The target is a bacterial RNA-binding protein.

Target sequence: MYTLEYMTNKRKGERVDILLKKLQIVKSREKAKHACENGRVFVNDTRVKASRIVNSGDTIRLTLNQKDVLYEIIDIPELKNIKKSDVMKYYKIVGENE

Starting nanobody, numbered sequentially along the chain rather than by an antibody scheme: QVKLEESGGGSVQAGGSLRLSCAASGHIGSFDWAGWFRQVPGKEREGVARILRRFGHPWYADSVRDRFTISQDNAKNTVYLQMNSLKLEDTAIYYCTLGPAPDEDDPSTDAVWGQGTQVTVSS

Predicted complex (target, then binder):
Amino acid sequence: MYTLEYMTNKRKGERVDILLKKLQIVKSREKAKHACENGRVFVNDTRVKASRIVNSGDTIRLTLNQKDVLYEIIDIPELKNIKKSDVMKYYKIVGENE
Amino acid sequence: QVKLEESGGGSVQAGGSLRLSCAASGHIGSFDWAGWFRQVPGKEREGVARILRRFGHPWYADSVRDRFTISQDNAKNTVYLQMNSLKLEDTAIYYCTLGPAPDEDDPSTDAVWGQGTQVTVSS
């Protein structure tokens, strides 16, 4: 029993809308939610709602302003606010197209 | 109407190599990914590899990582699977697949499937 609870709590996932804002990929949670609603956010190649939980190792594809970017999530931040200089500890860009 | 035509299957000894090709005809501009699935009779179909067409970014099942390479030639609407270091357990029918990104709330998608090509690995 605690093994399942341990696995679900060990590397806490985060909603994609919150994560995109925390990592400063988008400027606000509302913009992240709007991107999801308009079908511009994909997690592991699947179009997702803003509530989708993202975990370490997942990929996020985001299409904004005629630009497609593919992110690989390294880790999920626990802090509410992340310094801009520290965001690259949590993700890397693995693909980019205009 | 999109059609997929697979080629390159056949028989090979363990440790050998084969290259599968999948040529698409028709309008494929709306499809996000191309990939390969395989099925051993009596078992469920499993994904082998896929590539995001716009990025060229590949994904591999753990069982084939480092032995198989997926690639594409978008000018020819063709995707390839280079299979090296083949093992007995790679024996299966391999299907080329082309599809739009699924929606997590409606996972049914209109993926296009090839007819399948047999790969047989012998010792």

All structures and outcomes here are computed, so they express a model's view of the interface and not a laboratory measurement.

The first round puts isoleucine in place of Trp33, in the binder's CDR1, and the design ranks better. Tryptophan has no steady contact with the target, whereas isoleucine packs against the target's Asp45. The binder's Leu52 also trades its contact with Asp45 for one with the target's Arg61, although the binder's Arg54 now lies close to that like charge. A compact, branched side chain probably fits beside Asp45 more easily than a broad ring. This design becomes the parent sequence.

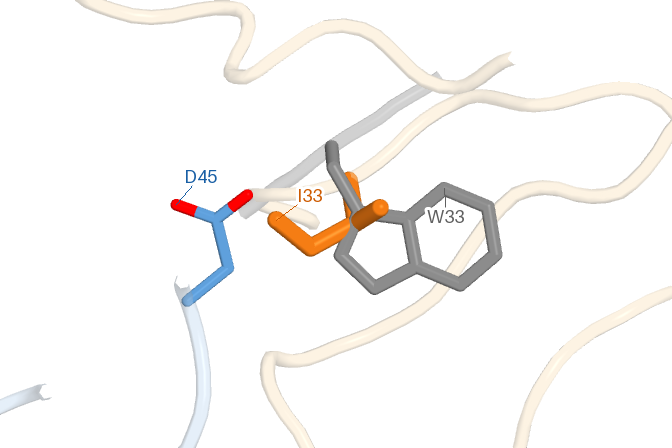
Isoleucine in place of Trp33 beside the target's Asp45, with the old side chain gray, the new one orange and target residues blue. Only one of the repeated predictions is pictured each time, with dashes for its possible hydrogen bonds; the text counts only contacts that most of the models share.

Round two introduces tyrosine in place of Arg50 in CDR2 and, in CDR3, tyrosine in place of Pro102, glutamate in place of Asp103 and threonine in place of Glu104. The variant ranks far worse, and the model cannot place it reliably. In the parent, Arg50 forms a salt bridge with the target's Asp45 and hydrogen-bonds to the backbone of its Asn44. The CDR3 residues hold the target loop around Arg47 through backbone hydrogen bonds and salt bridges. With both regions altered, no single change can be blamed.

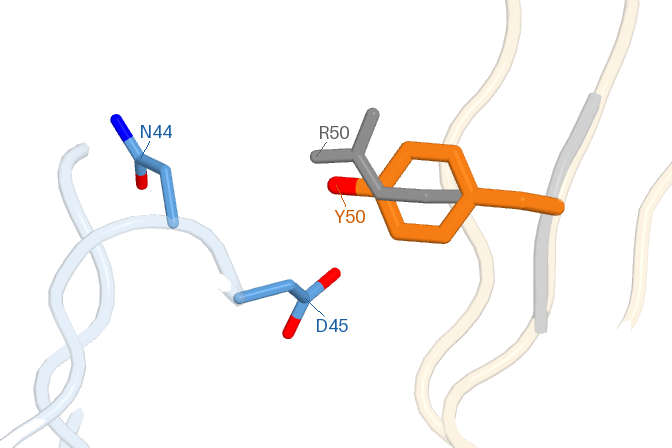
Tyrosine in place of Arg50, laid onto the parent's pose, with the target's Asn44 and Asp45.

With glutamine in place of Asp32 in CDR1 and lysine in place of Arg54 in CDR2, round three ranks better. Glutamine offers the target's Arg61 a hydrogen bond where aspartate made a salt bridge. Lysine keeps the salt bridge to the target's Asp68, packs against Asp68 and Asn97, and hydrogen-bonds to the latter, without arginine's close approach to Arg61. The binder's His57 also reaches the target's Val94. Relief of charge repulsion may contribute, but the changes are not tested separately. Both pass into the parent sequence.

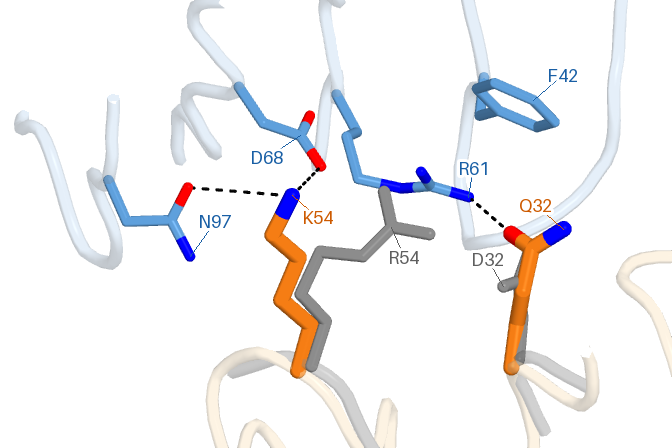
Lysine in place of Arg54 and glutamine in place of Asp32, with the target's Phe42, Arg61, Asp68 and Asn97.

Round four combines aspartate in place of Gln32, tyrosine in place of His57, proline in place of Gly99 and glycine in place of Ala111. It ranks far worse, with no dependable binding pose. The parent's Gln32 bonds to the target's Arg61, and its His57, in CDR2, rests on the target's Leu70 and Val94. Gly99 and Ala111 make no steady contact, but adding proline or glycine alters backbone freedom and could reshape CDR3.

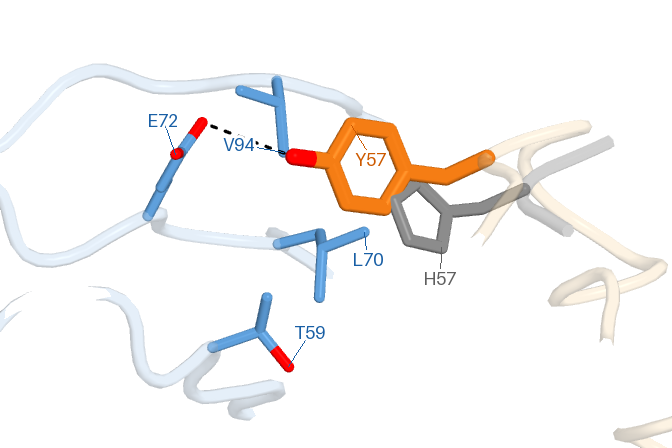
Tyrosine in place of His57, with the target's Thr59, Leu70, Glu72 and Val94.

Alanine in place of Arg50 and valine in place of Asp103 make round five rank far worse. The model finds no convincing arrangement for the complex. Neither new side chain can supply the parent's salt bridges to the target's Asp45 and Arg47, although the pair does not show whether either bridge is needed by itself.

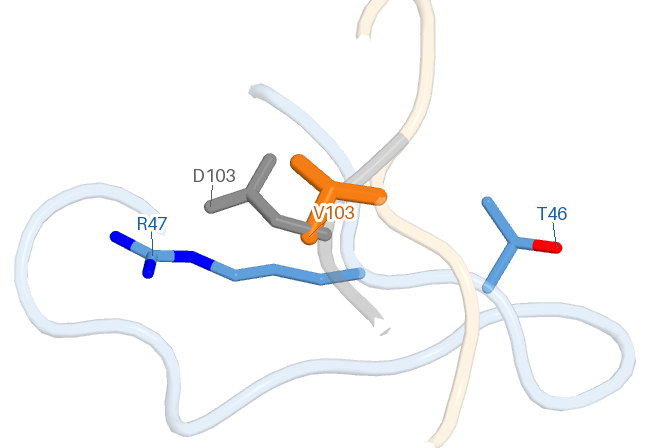
Valine in place of Asp103, with the target's Thr46 and Arg47.

Round six tries asparagine in place of Asp103 and glutamate in place of Asp105, and ranks about the same. Both CDR3 residues give up their salt bridges, but Asn103 packs against the target's Arg47 and Glu105 still lies against its Lys49. These charge pairs therefore seem dispensable when polar side chains maintain contact. The parent sequence is retained.

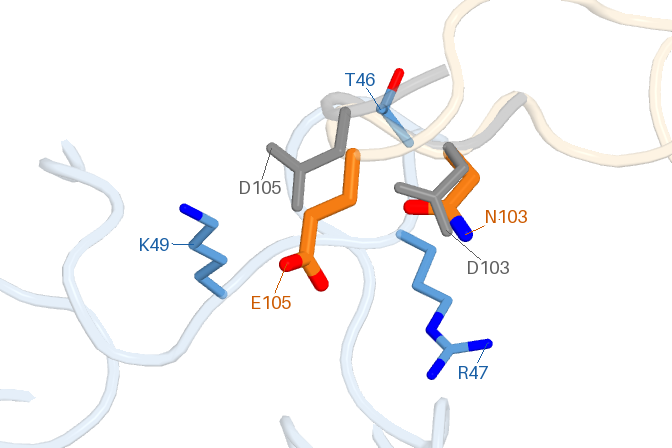
Asparagine in place of Asp103 and glutamate in place of Asp105, with the target's Thr46, Arg47 and Lys49.

In round seven, threonine in place of Ile33 and glutamate in place of Asp103 give a design that ranks far worse. Glutamate preserves the salt bridge to the target's Arg47 and adds packing, but the smaller, more polar threonine loses touch with the target's Asp45. The binder's Arg50, Leu52 and His57 also lose packing on Asp45, Leu70 and Val94 respectively, while fresh contacts appear at the target's Thr59 and Asn44. This pattern points toward position 33, without isolating it.

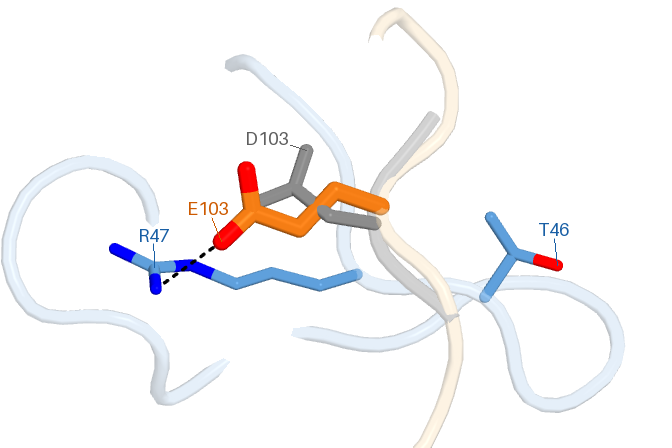
Glutamate in place of Asp103, with the target's Thr46 and Arg47.

Round eight pairs tryptophan in place of Pro102 with asparagine in place of Asp103. It ranks far worse and yields no trustworthy pose. The parent's proline packs on the target's Thr46 and makes a backbone hydrogen bond with its Arg47. Because Asn103 is tolerated in round six, tryptophan is the likelier cause, perhaps through its bulk or the loss of proline's rigidity.

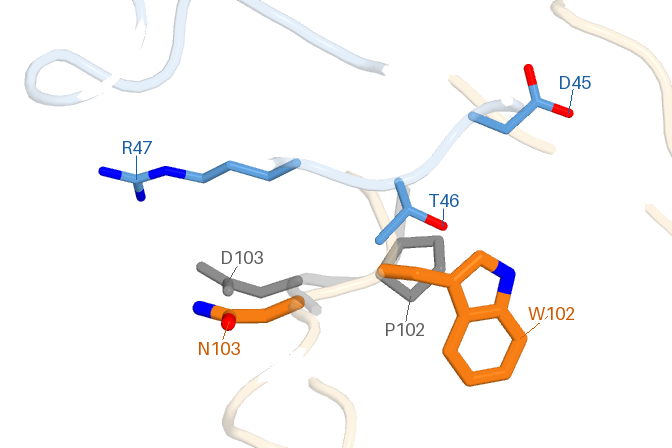
Tryptophan in place of Pro102 and asparagine in place of Asp103, with the target's Asp45, Thr46 and Arg47.

Round nine returns tryptophan in place of Ile33, and the result ranks far worse. Position 33 no longer packs on the target's Asp45, the binder's Arg50 loses its hydrogen bond to the target's Asn44, and Leu52 of the binder leaves the target's Arg61. As in round one, the large ring seems to affect how its neighbors sit.

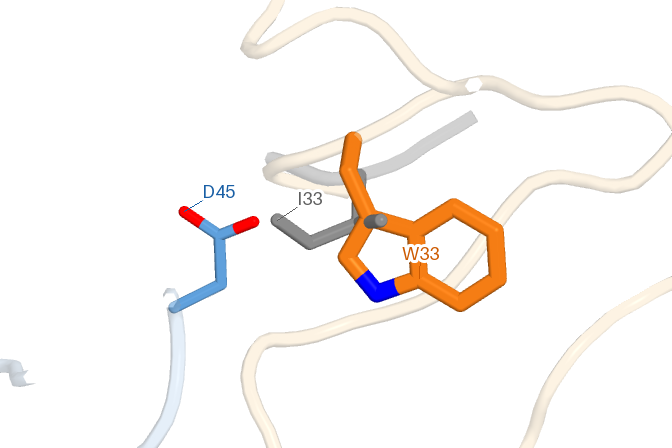
Tryptophan in place of Ile33, with the target's Asp45.

Arginine in place of Leu52, the sole change in round ten, ranks far worse. Leucine packs from CDR2 against the target's Arg61 and Leu70. Arginine turns instead to the target's Asp45 and Thr59, making a salt bridge and a hydrogen bond, while the binder's Arg50 loses its bond to the target's Asn44. The new polar contacts apparently cannot compensate for displacing a compact nonpolar residue and adding a positive charge near Arg50.

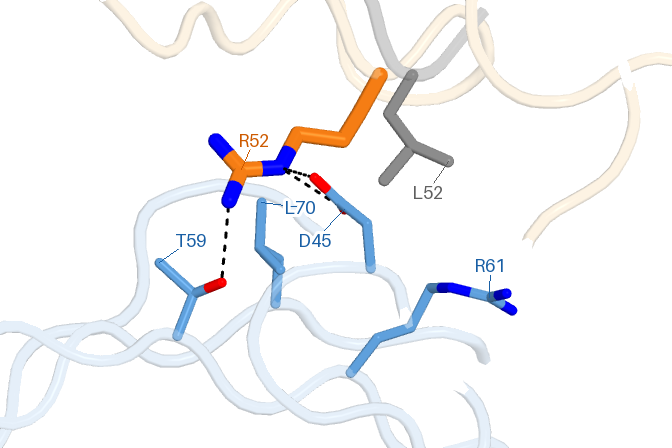
Arginine in place of Leu52, with the target's Asp45, Thr59, Arg61 and Leu70.

Round eleven remodels CDR2 with leucine in place of Arg50, alanine in place of Leu52, tyrosine in place of Phe55 and glutamine in place of His57. The design ranks far worse, and its position on the target is uncertain. In the parent, Leu52, Phe55 and His57 converge on the target's Leu70, with Phe55 also covering the target's Asp68, Gly95 and Glu96. Making this cluster smaller and more polar plausibly hurts, though the change at Arg50 clouds the interpretation.

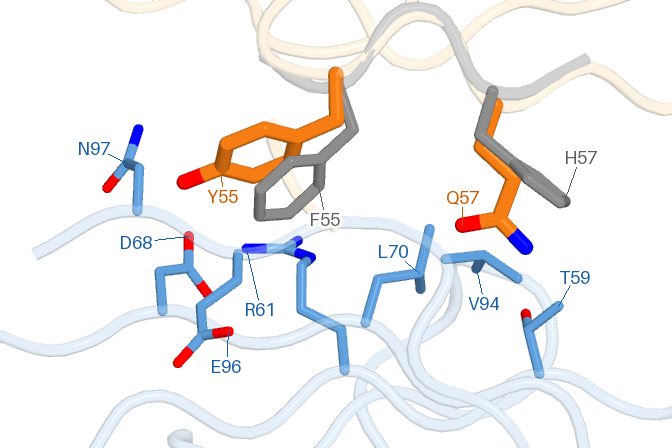
Tyrosine in place of Phe55 and glutamine in place of His57, laid onto the parent's pose, with target residues including Asp68, Leu70 and Val94.

Round twelve brings lysine in place of Arg50, isoleucine in place of Lys54, valine in place of His57 and tryptophan in place of Glu104. This combination ranks far worse, without a credible docked structure. The parent's Glu104 hydrogen-bonds to the backbone of the target's Arg47 and Lys49, packs on its Val48 and pairs with its Arg52. Tryptophan cannot reproduce that charge pairing, nor can isoleucine pair with the target's Asp68, but the individual costs are unknown.

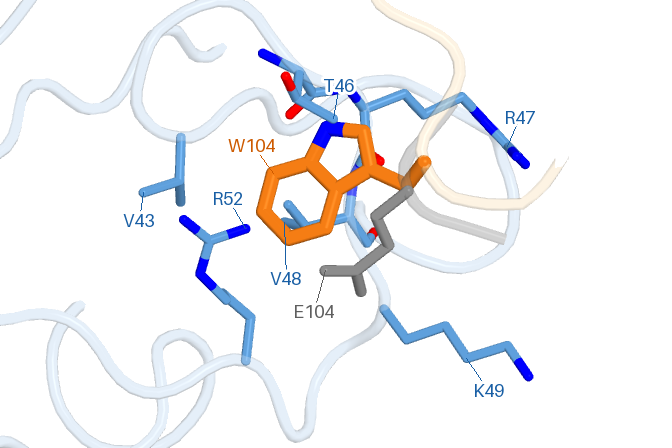
Tryptophan in place of Glu104, laid onto the parent's pose, with target residues including Arg47, Val48, Lys49 and Arg52.

Round thirteen has threonine in place of Ile28, serine in place of Gly56, tyrosine in place of His57 and proline in place of Ala101, and it ranks better. Tyrosine keeps histidine's contacts with the target's Leu70 and Val94, adds packing on its Thr59 and hydrogen-bonds to its Glu72. Proline rests on the target's Phe42, as alanine did, and may stiffen CDR3. Positions 28 and 56 make no steady contact before or after. Tyr57 offers the most visible explanation, though it is not isolated, and its presence here suggests that round four suffers from the accompanying changes. All four changes enter the parent sequence.

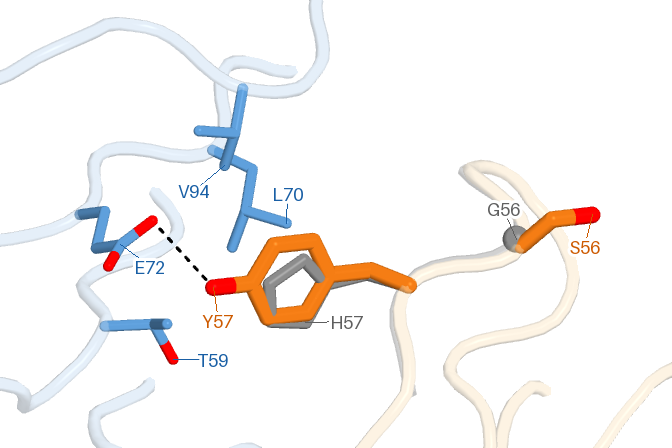
Tyrosine in place of His57 and serine in place of Gly56, with the target's Thr59, Leu70, Glu72 and Val94.

With tyrosine in place of Ile33 and arginine in place of Leu52, round fourteen ranks far worse. No reliable pose emerges. The variant removes the aliphatic side chains that meet the target's Asp45 and Leu70, echoing the separate results for a ring at 33 and arginine at 52.

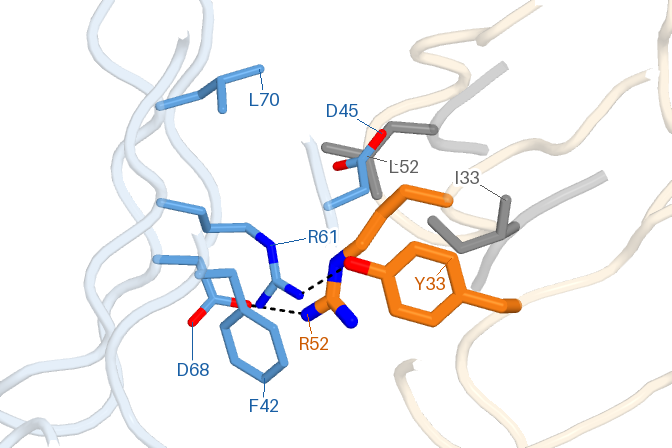
Arginine in place of Leu52 and tyrosine in place of Ile33, with target residues including Asp45, Arg61 and Leu70.

Round fifteen uses tryptophan in place of Ile33, isoleucine in place of Phe55, tyrosine in place of Pro101 and aspartate in place of Glu104. It ranks far worse, and the model cannot settle on a placement. Trp33 is already unfavorable alone, so little can be concluded about removing the ring over the target's Leu70, adding bulk at its Phe42 or shortening the reach to its Arg52.

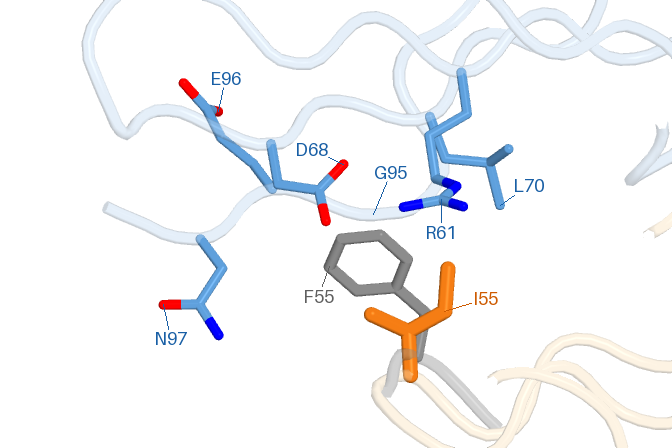
Isoleucine in place of Phe55, laid onto the parent's pose, with target residues including Asp68, Leu70, Gly95 and Glu96.

Proline in place of Arg50 leaves round sixteen ranking about the same. Proline still packs on the target's Asp45, but the salt bridge and the hydrogen bond to the target's Asn44 disappear, as does some packing by the binder's Ile33, Leu52 and Lys54. The binder's Trp59 now contacts both Asn44 and Asp45 and hydrogen-bonds to Asn44, which may compensate. Arginine thus appears replaceable, and the earlier losses cannot simply be assigned to its charge. The parent sequence stays unchanged.

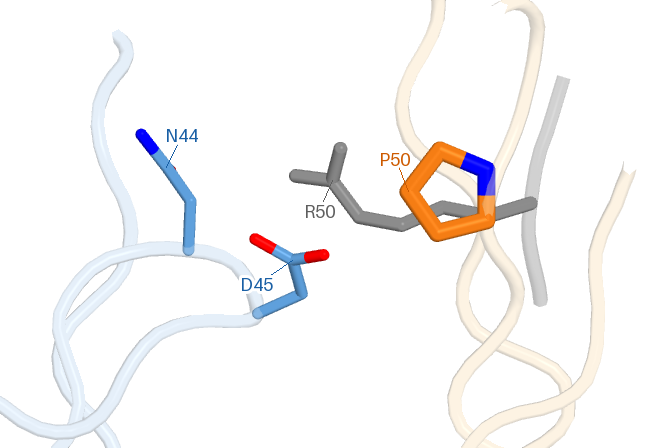
Proline in place of Arg50, with the target's Asn44 and Asp45.

The best design is that of round thirteen, which also carries the changes of rounds one and three. It ranks far better than the start, and its interface is predicted with confidence.

Final sequence: QVKLEESGGGSVQAGGSLRLSCAASGHTGSFQIAGWFRQVPGKEREGVARILRKFSYPWYADSVRDRFTISQDNAKNTVYLQMNSLKLEDTAIYYCTLGPPPDEDDPSTDAVWGQGTQVTVSS

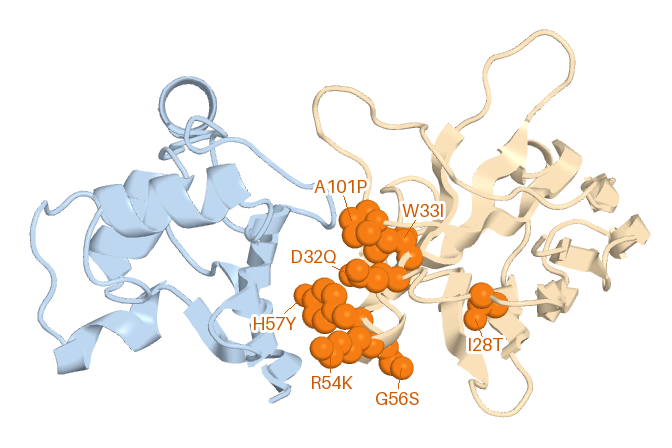
The final complex, with the target pale blue, the binder pale orange and side chains that differ from the start as orange spheres.

The predictions favor a binder that covers the target's strands around Leu70 with nonpolar and aromatic side chains: leucine at 52, phenylalanine at 55 and tyrosine at 57, which also reaches the target's Glu72. They favor isoleucine at binder position 33 against the target's Asp45, with arginine or proline at 50. Lysine at 54 and glutamine at 32, favored as a pair, meet the target's Asp68 and Arg61. In CDR3, the best design sets prolines at 101 and 102 against the target's Phe42 and Thr46, and Glu104 along its basic loop, while polar alternatives are tolerated at 103 and 105. The clearest things to avoid are tryptophan at 33 and arginine at 52. Bulky rings at 102 or 104 also warrant caution, although they appear only alongside other changes.